Client: Which surface of guanylate kinase, here from the Parcubacteria group, does this minibinder cover?
Target: MNKKTNKVFIISGPSGVGKTSVAKGVLKRLPFLKTTVTYTTRTKRLGKKEDKTIIHVSEEEFRTKVAAGDFLEWAVVHNNFYGTDAQVVAQELKKNSLLMNIDVQGALQIKQKMPAKTVLIFLKTENIDELAKRIKHREKMPEAILKIRLQNARKELILAKKYDYIIINKAHKLTETINQVIKIINENI
Starting binder: MPELTLDEIREKMVFALDMWDDGEISTEELQEEIDFLEEEVDSQPPSEETEELKKVLKALREWLSQ

This is the structural model for those sequences.
Amino acid sequence: MNKKTNKVFIISGPSGVGKTSVAKGVLKRLPFLKTTVTYTTRTKRLGKKEDKTIIHVSEEEFRTKVAAGDFLEWAVVHNNFYGTDAQVVAQELKKNSLLMNIDVQGALQIKQKMPAKTVLIFLKTENIDELAKRIKHREKMPEAILKIRLQNARKELILAKKYDYIIINKAHKLTETINQVIKIINENI
Amino acid sequence: MPELTLDEIREKMVFALDMWDDGEISTEELQEEIDFLEEEVDSQPPSEETEELKKVLKALREWLSQ
Repeated sequence: MNKKTNKVFIISGPSGVGKTSVAKGVLKRLPFLKTTVTYTTRTKRLGKKEDKTIIHVSEEEFRTKVAAGDFLEWAVVHNNFYGTDAQVVAQELKKNSLLMNIDVQGALQIKQKMPAKTVLIFLKTENIDELAKRIKHREKMPEAILKIRLQNARKELILAKKYDYIIINKAHKLTETINQVIKIINENI
Repeated sequence: MPELTLDEIREKMVFALDMWDDGEISTEELQEEIDFLEEEVDSQPPSEETEELKKVLKALREWLSQ
């Protein structure tokens, strides 16, 4: 009898591909699957509901954890740091598999550190022109910004070759995409 | 002293916009990142590339204000 091994499932893909909608649909259907805890230096906002999976720490505390090599991945947005602690993930994996929505660079860092426990799933559109249509439709984005976003998406598509699974989230086929991700998760636990 | 190349500034802009799109940062946090990136571009020697990136960041700020 093979033992079950809990895993980290990471969904990546260019903005506009539907990552968040797919992740929400998967989590809703697989109650055993959890999100992980994020450390942040962002101050807790008064009067707003915080997700239970966020730990607020001081900048000094965060930098100490960086220096100790505690994070699987971390990033900076403006003056706020965000990170995924390796020990916390290891402890959570004793109980549950995890689903993460992380960019390509962070996803590859985690795969490199935990190759046997990490499953990478890349979402893409049929082609780059279809991605452009979705971004334009949703946001009325200025052309100059769209161009830079599409240029970045092309770089991410090159790195998708390093992923374990590549799924096309076709227009109006969200449920099929969610089912494909659920199948991948069930096959890997 | 500039710590970021112009390509890195473009990448940070897209990363922050992707985070905002995914609901991981607020519009205010995205605007703060745009402010930071504008300062980083202003710290660069003037060029055709810096002027173009300034226009992109301004367009993004104006779009977010609508």

Consultant: Its three helices span the target's helical face around I145, I148 and R149, the strands around V77, and neighbouring loops. All structures and binding effects here are computed, not measured. Replacements are always in the binder, their partners in the target, and each mutant is compared with the incumbent, the best design so far.

Client: What would you anticipate from D21E/E32G?

Consultant: A predicted improvement, making it the incumbent. On helix 1, E21 keeps the salt bridges to the target's R138 and R149, and its longer chain also packs against E139, despite their like charges. On helix 2, G32 gives up packing against H78. Either replacement could be responsible.

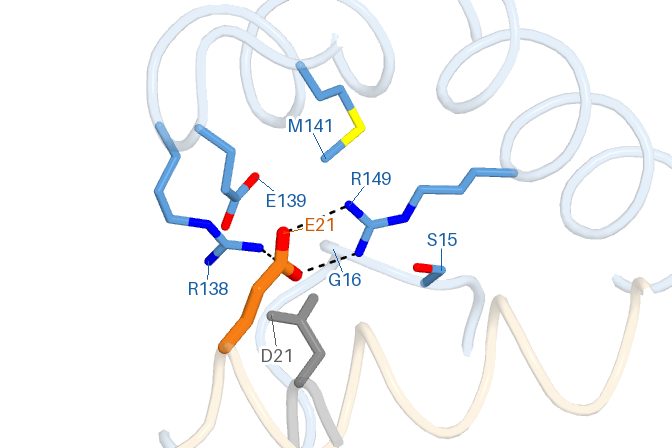
D21E near the target's R138, E139 and R149, with the old side chain gray, the new orange and target residues blue. Each close-up shows one of several predicted models, with close polar atoms joined by dashes; only those that persist from model to model count as bonds in the text.

Client: Is E11G/E24Q a gain, a loss or neutral?

Consultant: Neutral in the prediction, so the incumbent stays. Position 11 only grazes the target's N152 either way. In the binder's loop, Q24 loses a backbone hydrogen bond to R45, while binder K12 gains a salt bridge to D103, perhaps compensating.

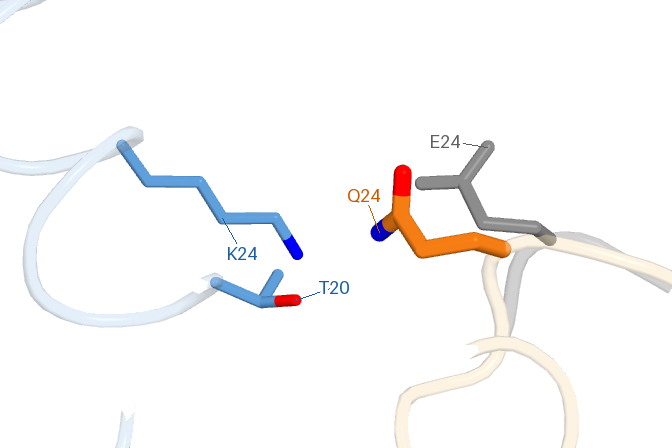
E24Q with the target's T20 and K24.

Client: Does L17M/I25F/V56E reduce binding?

Consultant: Yes, sharply, the model predicts, and no reliable complex emerges. L17 lay against the target's R149, I25 brushed R45, and V56, on helix 3, rested on I145 and I148. A charge against those isoleucines is a plausible culprit, though not isolated.

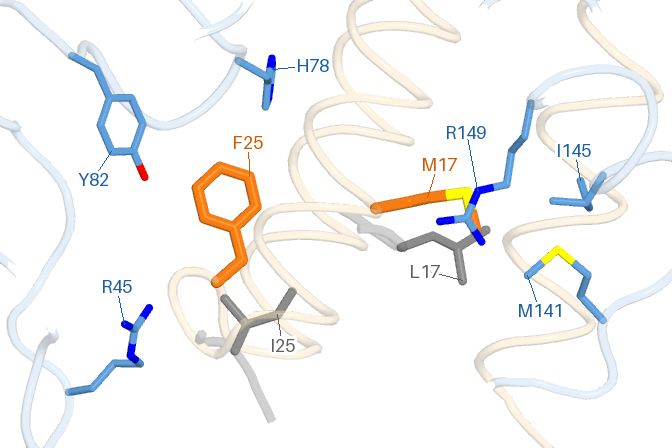
L17M/I25F with the target's R45, Y82 and R149.

Client: So if I introduce E11L/L17Y/D22Q/E33H, does binding go down?

Consultant: Yes, it is expected to drop. L11 and Y17 find extra packing, and H33 moves from the target's H78 to V77. But Q22 loses the hydrogen bond to T20, binder E21 its bridge to R149, and binder W63 its bond to the K140 backbone. Added packing apparently cannot repay those polar losses.

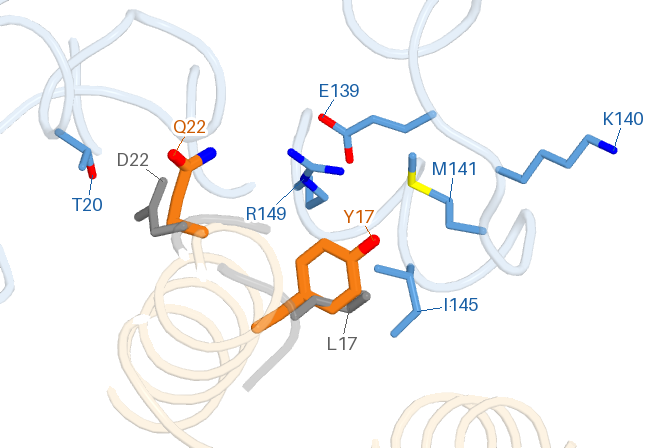
L17Y/D22Q with the target's T20, I145 and R149.

Client: What do you expect of R10L/E21Q/E33Q/V56D?

Consultant: A predicted decline. L10 shifts off the target's I148, and Q33 bonds to the V76 backbone. Neutral Q21 gives up its arginine salt bridges, though it forms hydrogen bonds, and D56 loses I145. Removing charge beside arginines and adding it beside isoleucines could both hurt.

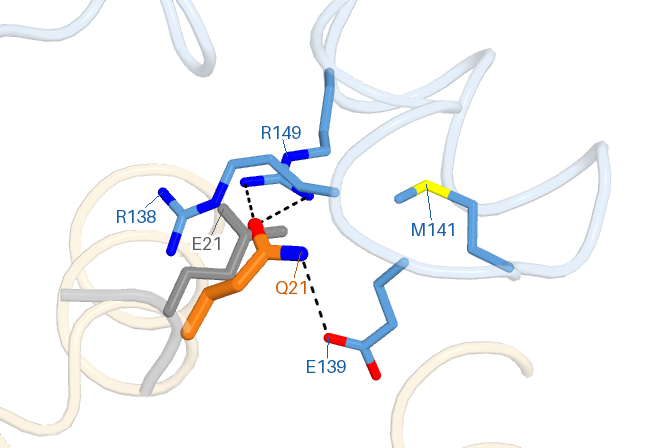
E21Q with the target's R138, E139 and R149.

Client: How would you label V14E/W20N/E21D?

Consultant: A large predicted loss, with no dependable placement. V14 sat against the target's R149 and N152, while W20 only skimmed E139. The starting binder accommodates D21, so I suspect the other replacements, which put a charge at a packing position and remove a large ring from helix 1.

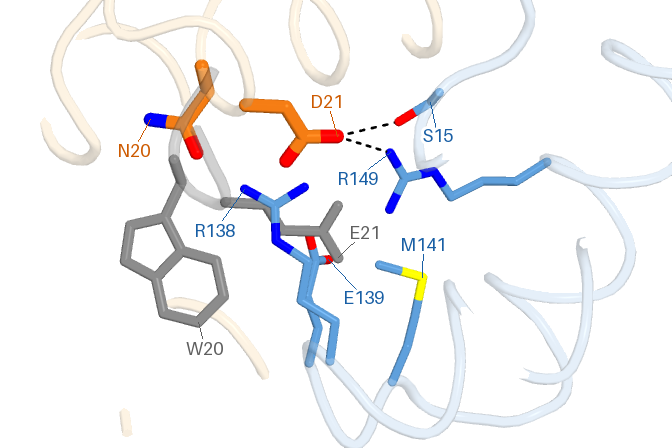
E21D/W20N with the target's R138, E139 and R149.

Client: Does M19S/V56M/W63F weaken binding?

Consultant: Yes, greatly, by prediction; the binder finds no convincing position. M19 made little contact, but W63 covered the target's E139 through P142 and hydrogen-bonded to the K140 backbone. Phenylalanine has no side-chain donor, and methionine may be too long for V56's place on the isoleucines.

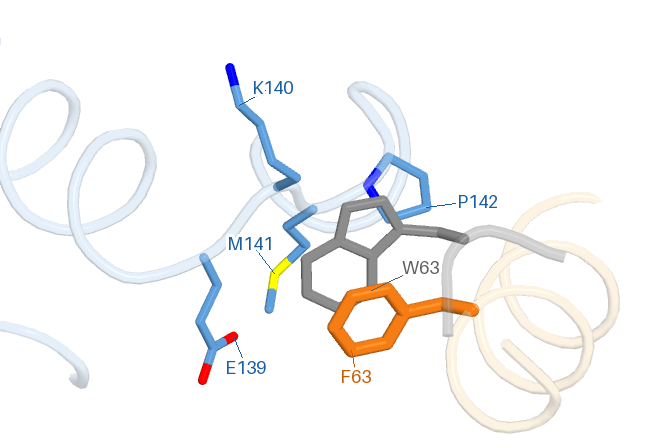
W63F with the target's K140, M141 and P142.

Client: If I introduce E11Y/F36D/V56T/A59L, does binding go down?

Consultant: No, it is predicted to rise, and this becomes the incumbent. Y11 hydrogen-bonds to the target's D103 and packs against Q105. On helix 2, D36 bonds to H78, where phenylalanine merely brushed N79. T56, uncharged and shaped like valine, keeps both isoleucines and adds A144. L59 makes only glancing contact. The new hydrogen bonds probably help, but the credit cannot be divided.

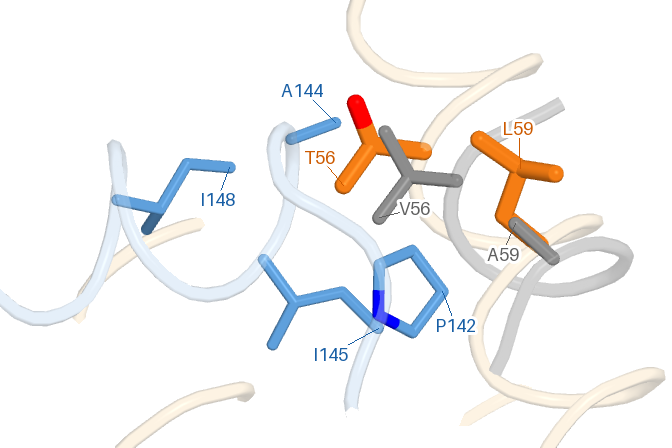
V56T/A59L with the target's P142, A144, I145 and I148.

Client: What would you anticipate from R10K/E24T/W63Y?

Consultant: A computed improvement, carried forward as the incumbent. K10 keeps arginine's contacts and adds a hydrogen bond to the target's Q151. T24 packs against Y82 and makes a backbone bond to R42. Y63 still covers M141 and P142 but loses the K140 bond, which therefore seems dispensable.

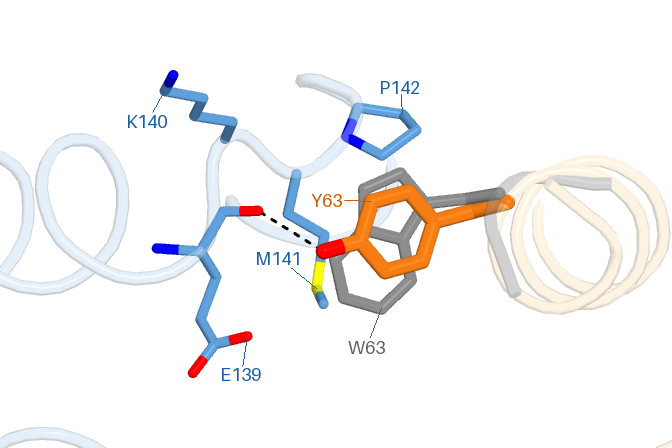
W63Y with the target's K140, M141 and P142.

Client: Gain, loss or neutral for I25Y/E33I/L59I?

Consultant: A large predicted loss, and the binder shifts. Y25 loses isoleucine's packing against the target's V77 and Y82, and I33 loses the bond to the H78 backbone. I59 reaches P142, but binder Y11 lets go of D103. Tyrosine may be too bulky for this loop position.

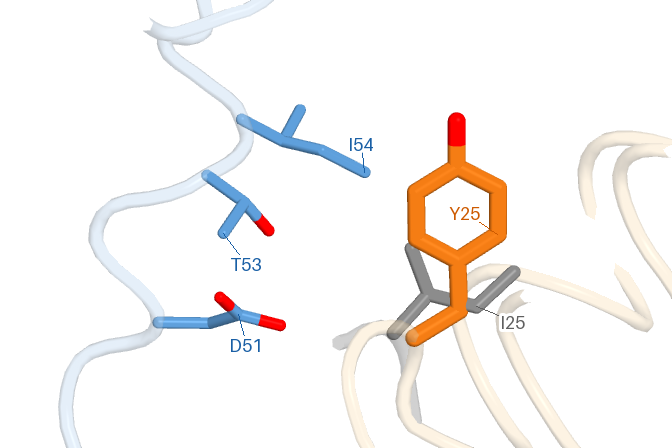
I25Y with the target's D51, T53 and I54, the old binder laid onto the new pose.

Client: Does D7S/E21M/G23A/E29Q reduce binding?

Consultant: Yes, severely in the model, which cannot settle on a complex. D7 and E21 formed salt bridges to the target's K155 and R149, G23 a backbone bond to R45, and E29 hydrogen bonds to N80 and Y82. Stripping those acids probably costs attraction, and alanine may strain the binder's loop.

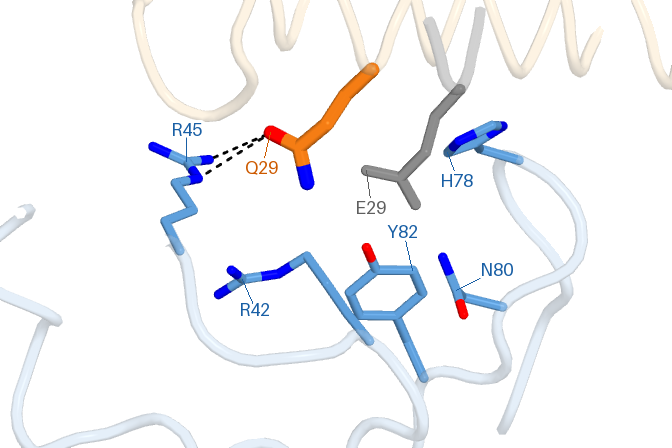
E29Q with the target's R45, N80 and Y82.

Client: And with D7N/K10E/F15N/M19L, does binding go down?

Consultant: Yes, it is predicted to fall steeply. N7 keeps a hydrogen bond to the target's K155, and E10 takes over the salt bridge but loses Q151. N15 gives up phenylalanine's packing on A75, V77 and D103, while L19 scarcely reaches V77. Uncovering that strand surface is the likeliest cost.

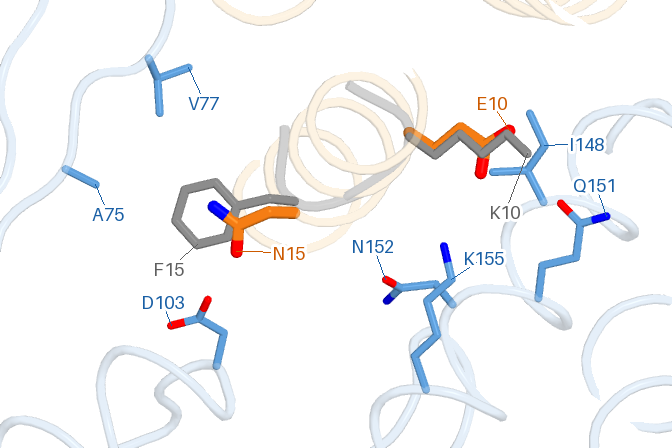
K10E/F15N with the target's A75, V77, D103 and K155.

Client: What outcome would you expect from D7E/D18F/T56D/Y63F?

Consultant: A steep predicted decline, without a trustworthy complex. E7 retains its charge, but F18 cannot reproduce aspartate's hydrogen bond to the target's S15 or salt bridge to R149. D56 again brings charge to the isoleucines, and F63 removes a hydroxyl, so the suspects are several.

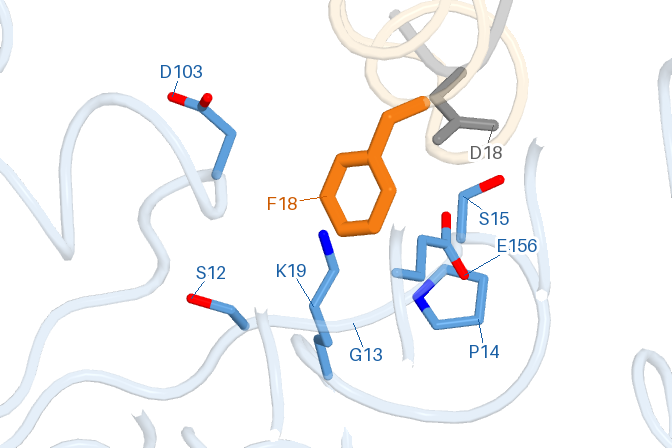
D18F with the target's S15, K19 and D103.

Client: How would you classify D18F/D22N/E29S?

Consultant: As a large predicted loss, again with no credible placement. D22 had no lasting contact, so suspicion falls on losing D18's polar partners and on S29, probably too short to reach the target's N80 and Y82.

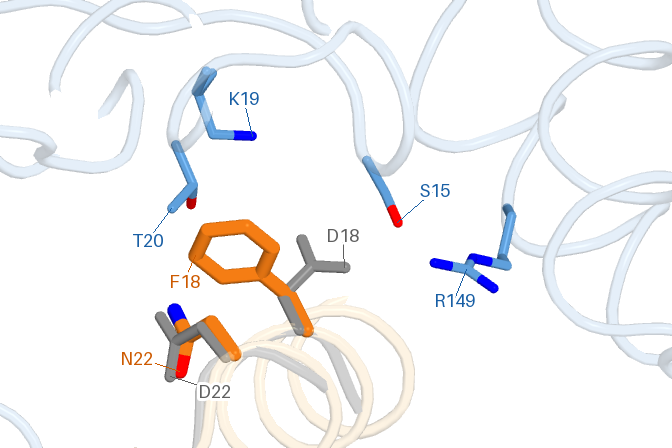
D18F/D22N with the target's S15, T20 and R149, the mutant laid onto the earlier design's pose.

Client: Does M13F/S26D/D36Y lower binding?

Consultant: Yes, the prediction is weaker binding. F13 adds the target's I145 to its I148 contact, and D26, in the binder's loop, packs against R45. However, Y36 loses the H78 hydrogen bond and binder D18 its bridge to R149. Again, polar losses seem to outweigh extra packing.

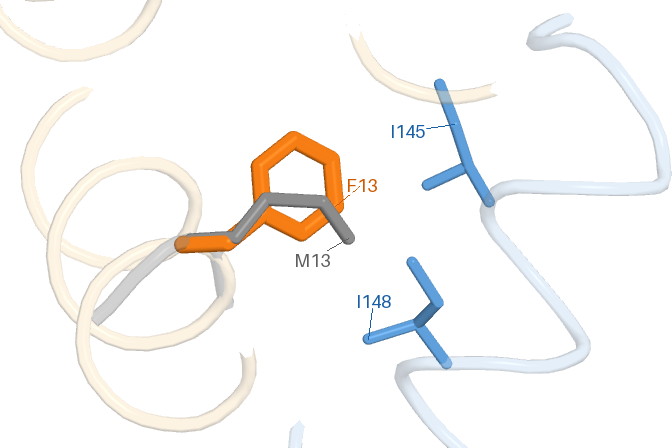
M13F with the target's I145 and I148.

Client: If I introduce M13L/E29Q/E33K/L60I, does binding go down?

Consultant: Yes, it is expected to drop heavily. I60 adds the target's M141, but L13 only grazes the isoleucines, Q29 loses N80 and Y82, and K33 touches H78 without the backbone bond. Binder Y11 also loses D103. Helix 2 may need its glutamates to stay seated.

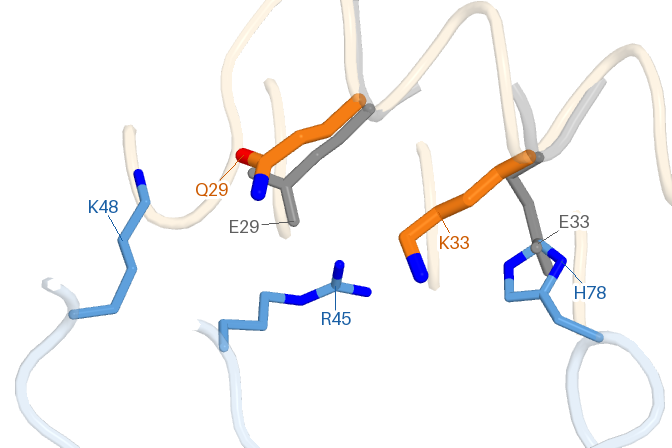
E29Q/E33K with the target's R45, K48 and H78, the old binder laid onto the new pose.

Client: Which design comes out best overall?

Consultant: The one combining D21E/E32G, E11Y/F36D/V56T/A59L and R10K/E24T/W63Y, predicted to bind far better than the start, with a confidently modelled interface.
Final binder: MPELTLDEIKYKMVFALDMWEDGTISTEELQGEIDDLEEEVDSQPPSEETEELKKTLKLLREYLSQ

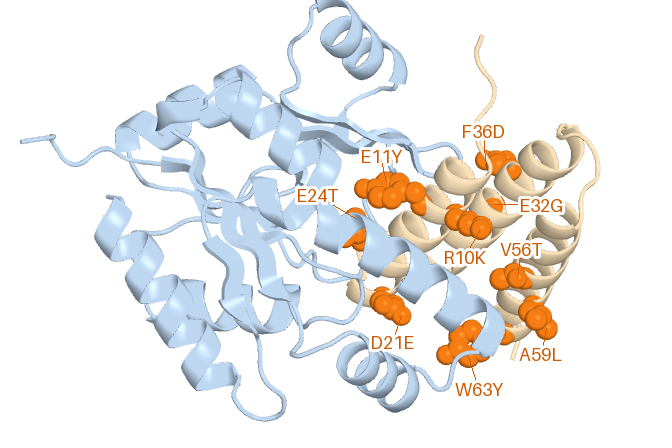
The whole final complex, target pale blue and binder pale orange, with side chains that differ from the start as orange spheres.

Client: What does this target want from a binder?

Consultant: The predictions favor nonpolar cover for the target's helical face from binder M13, V14, L17 and L60, a compact uncharged residue such as threonine at 56, and tyrosine or tryptophan at 63. Binder F15, M19 and I25 cover the strands around the target's V77.

They also favor acids at binder 7, facing K155, and at 18 and 21, facing R149. Hydrogen bonds come from binder K10 and Y11 to Q151 and D103, and from E29, E33 and D36 to the target's H78, N80 and Y82.

They disfavor charge at binder 14 or 56, aromatic rings at 18 or 25, shrinking F15, and trading those acids for extra packing. Because replacements always come in groups, each single-position preference remains an inference.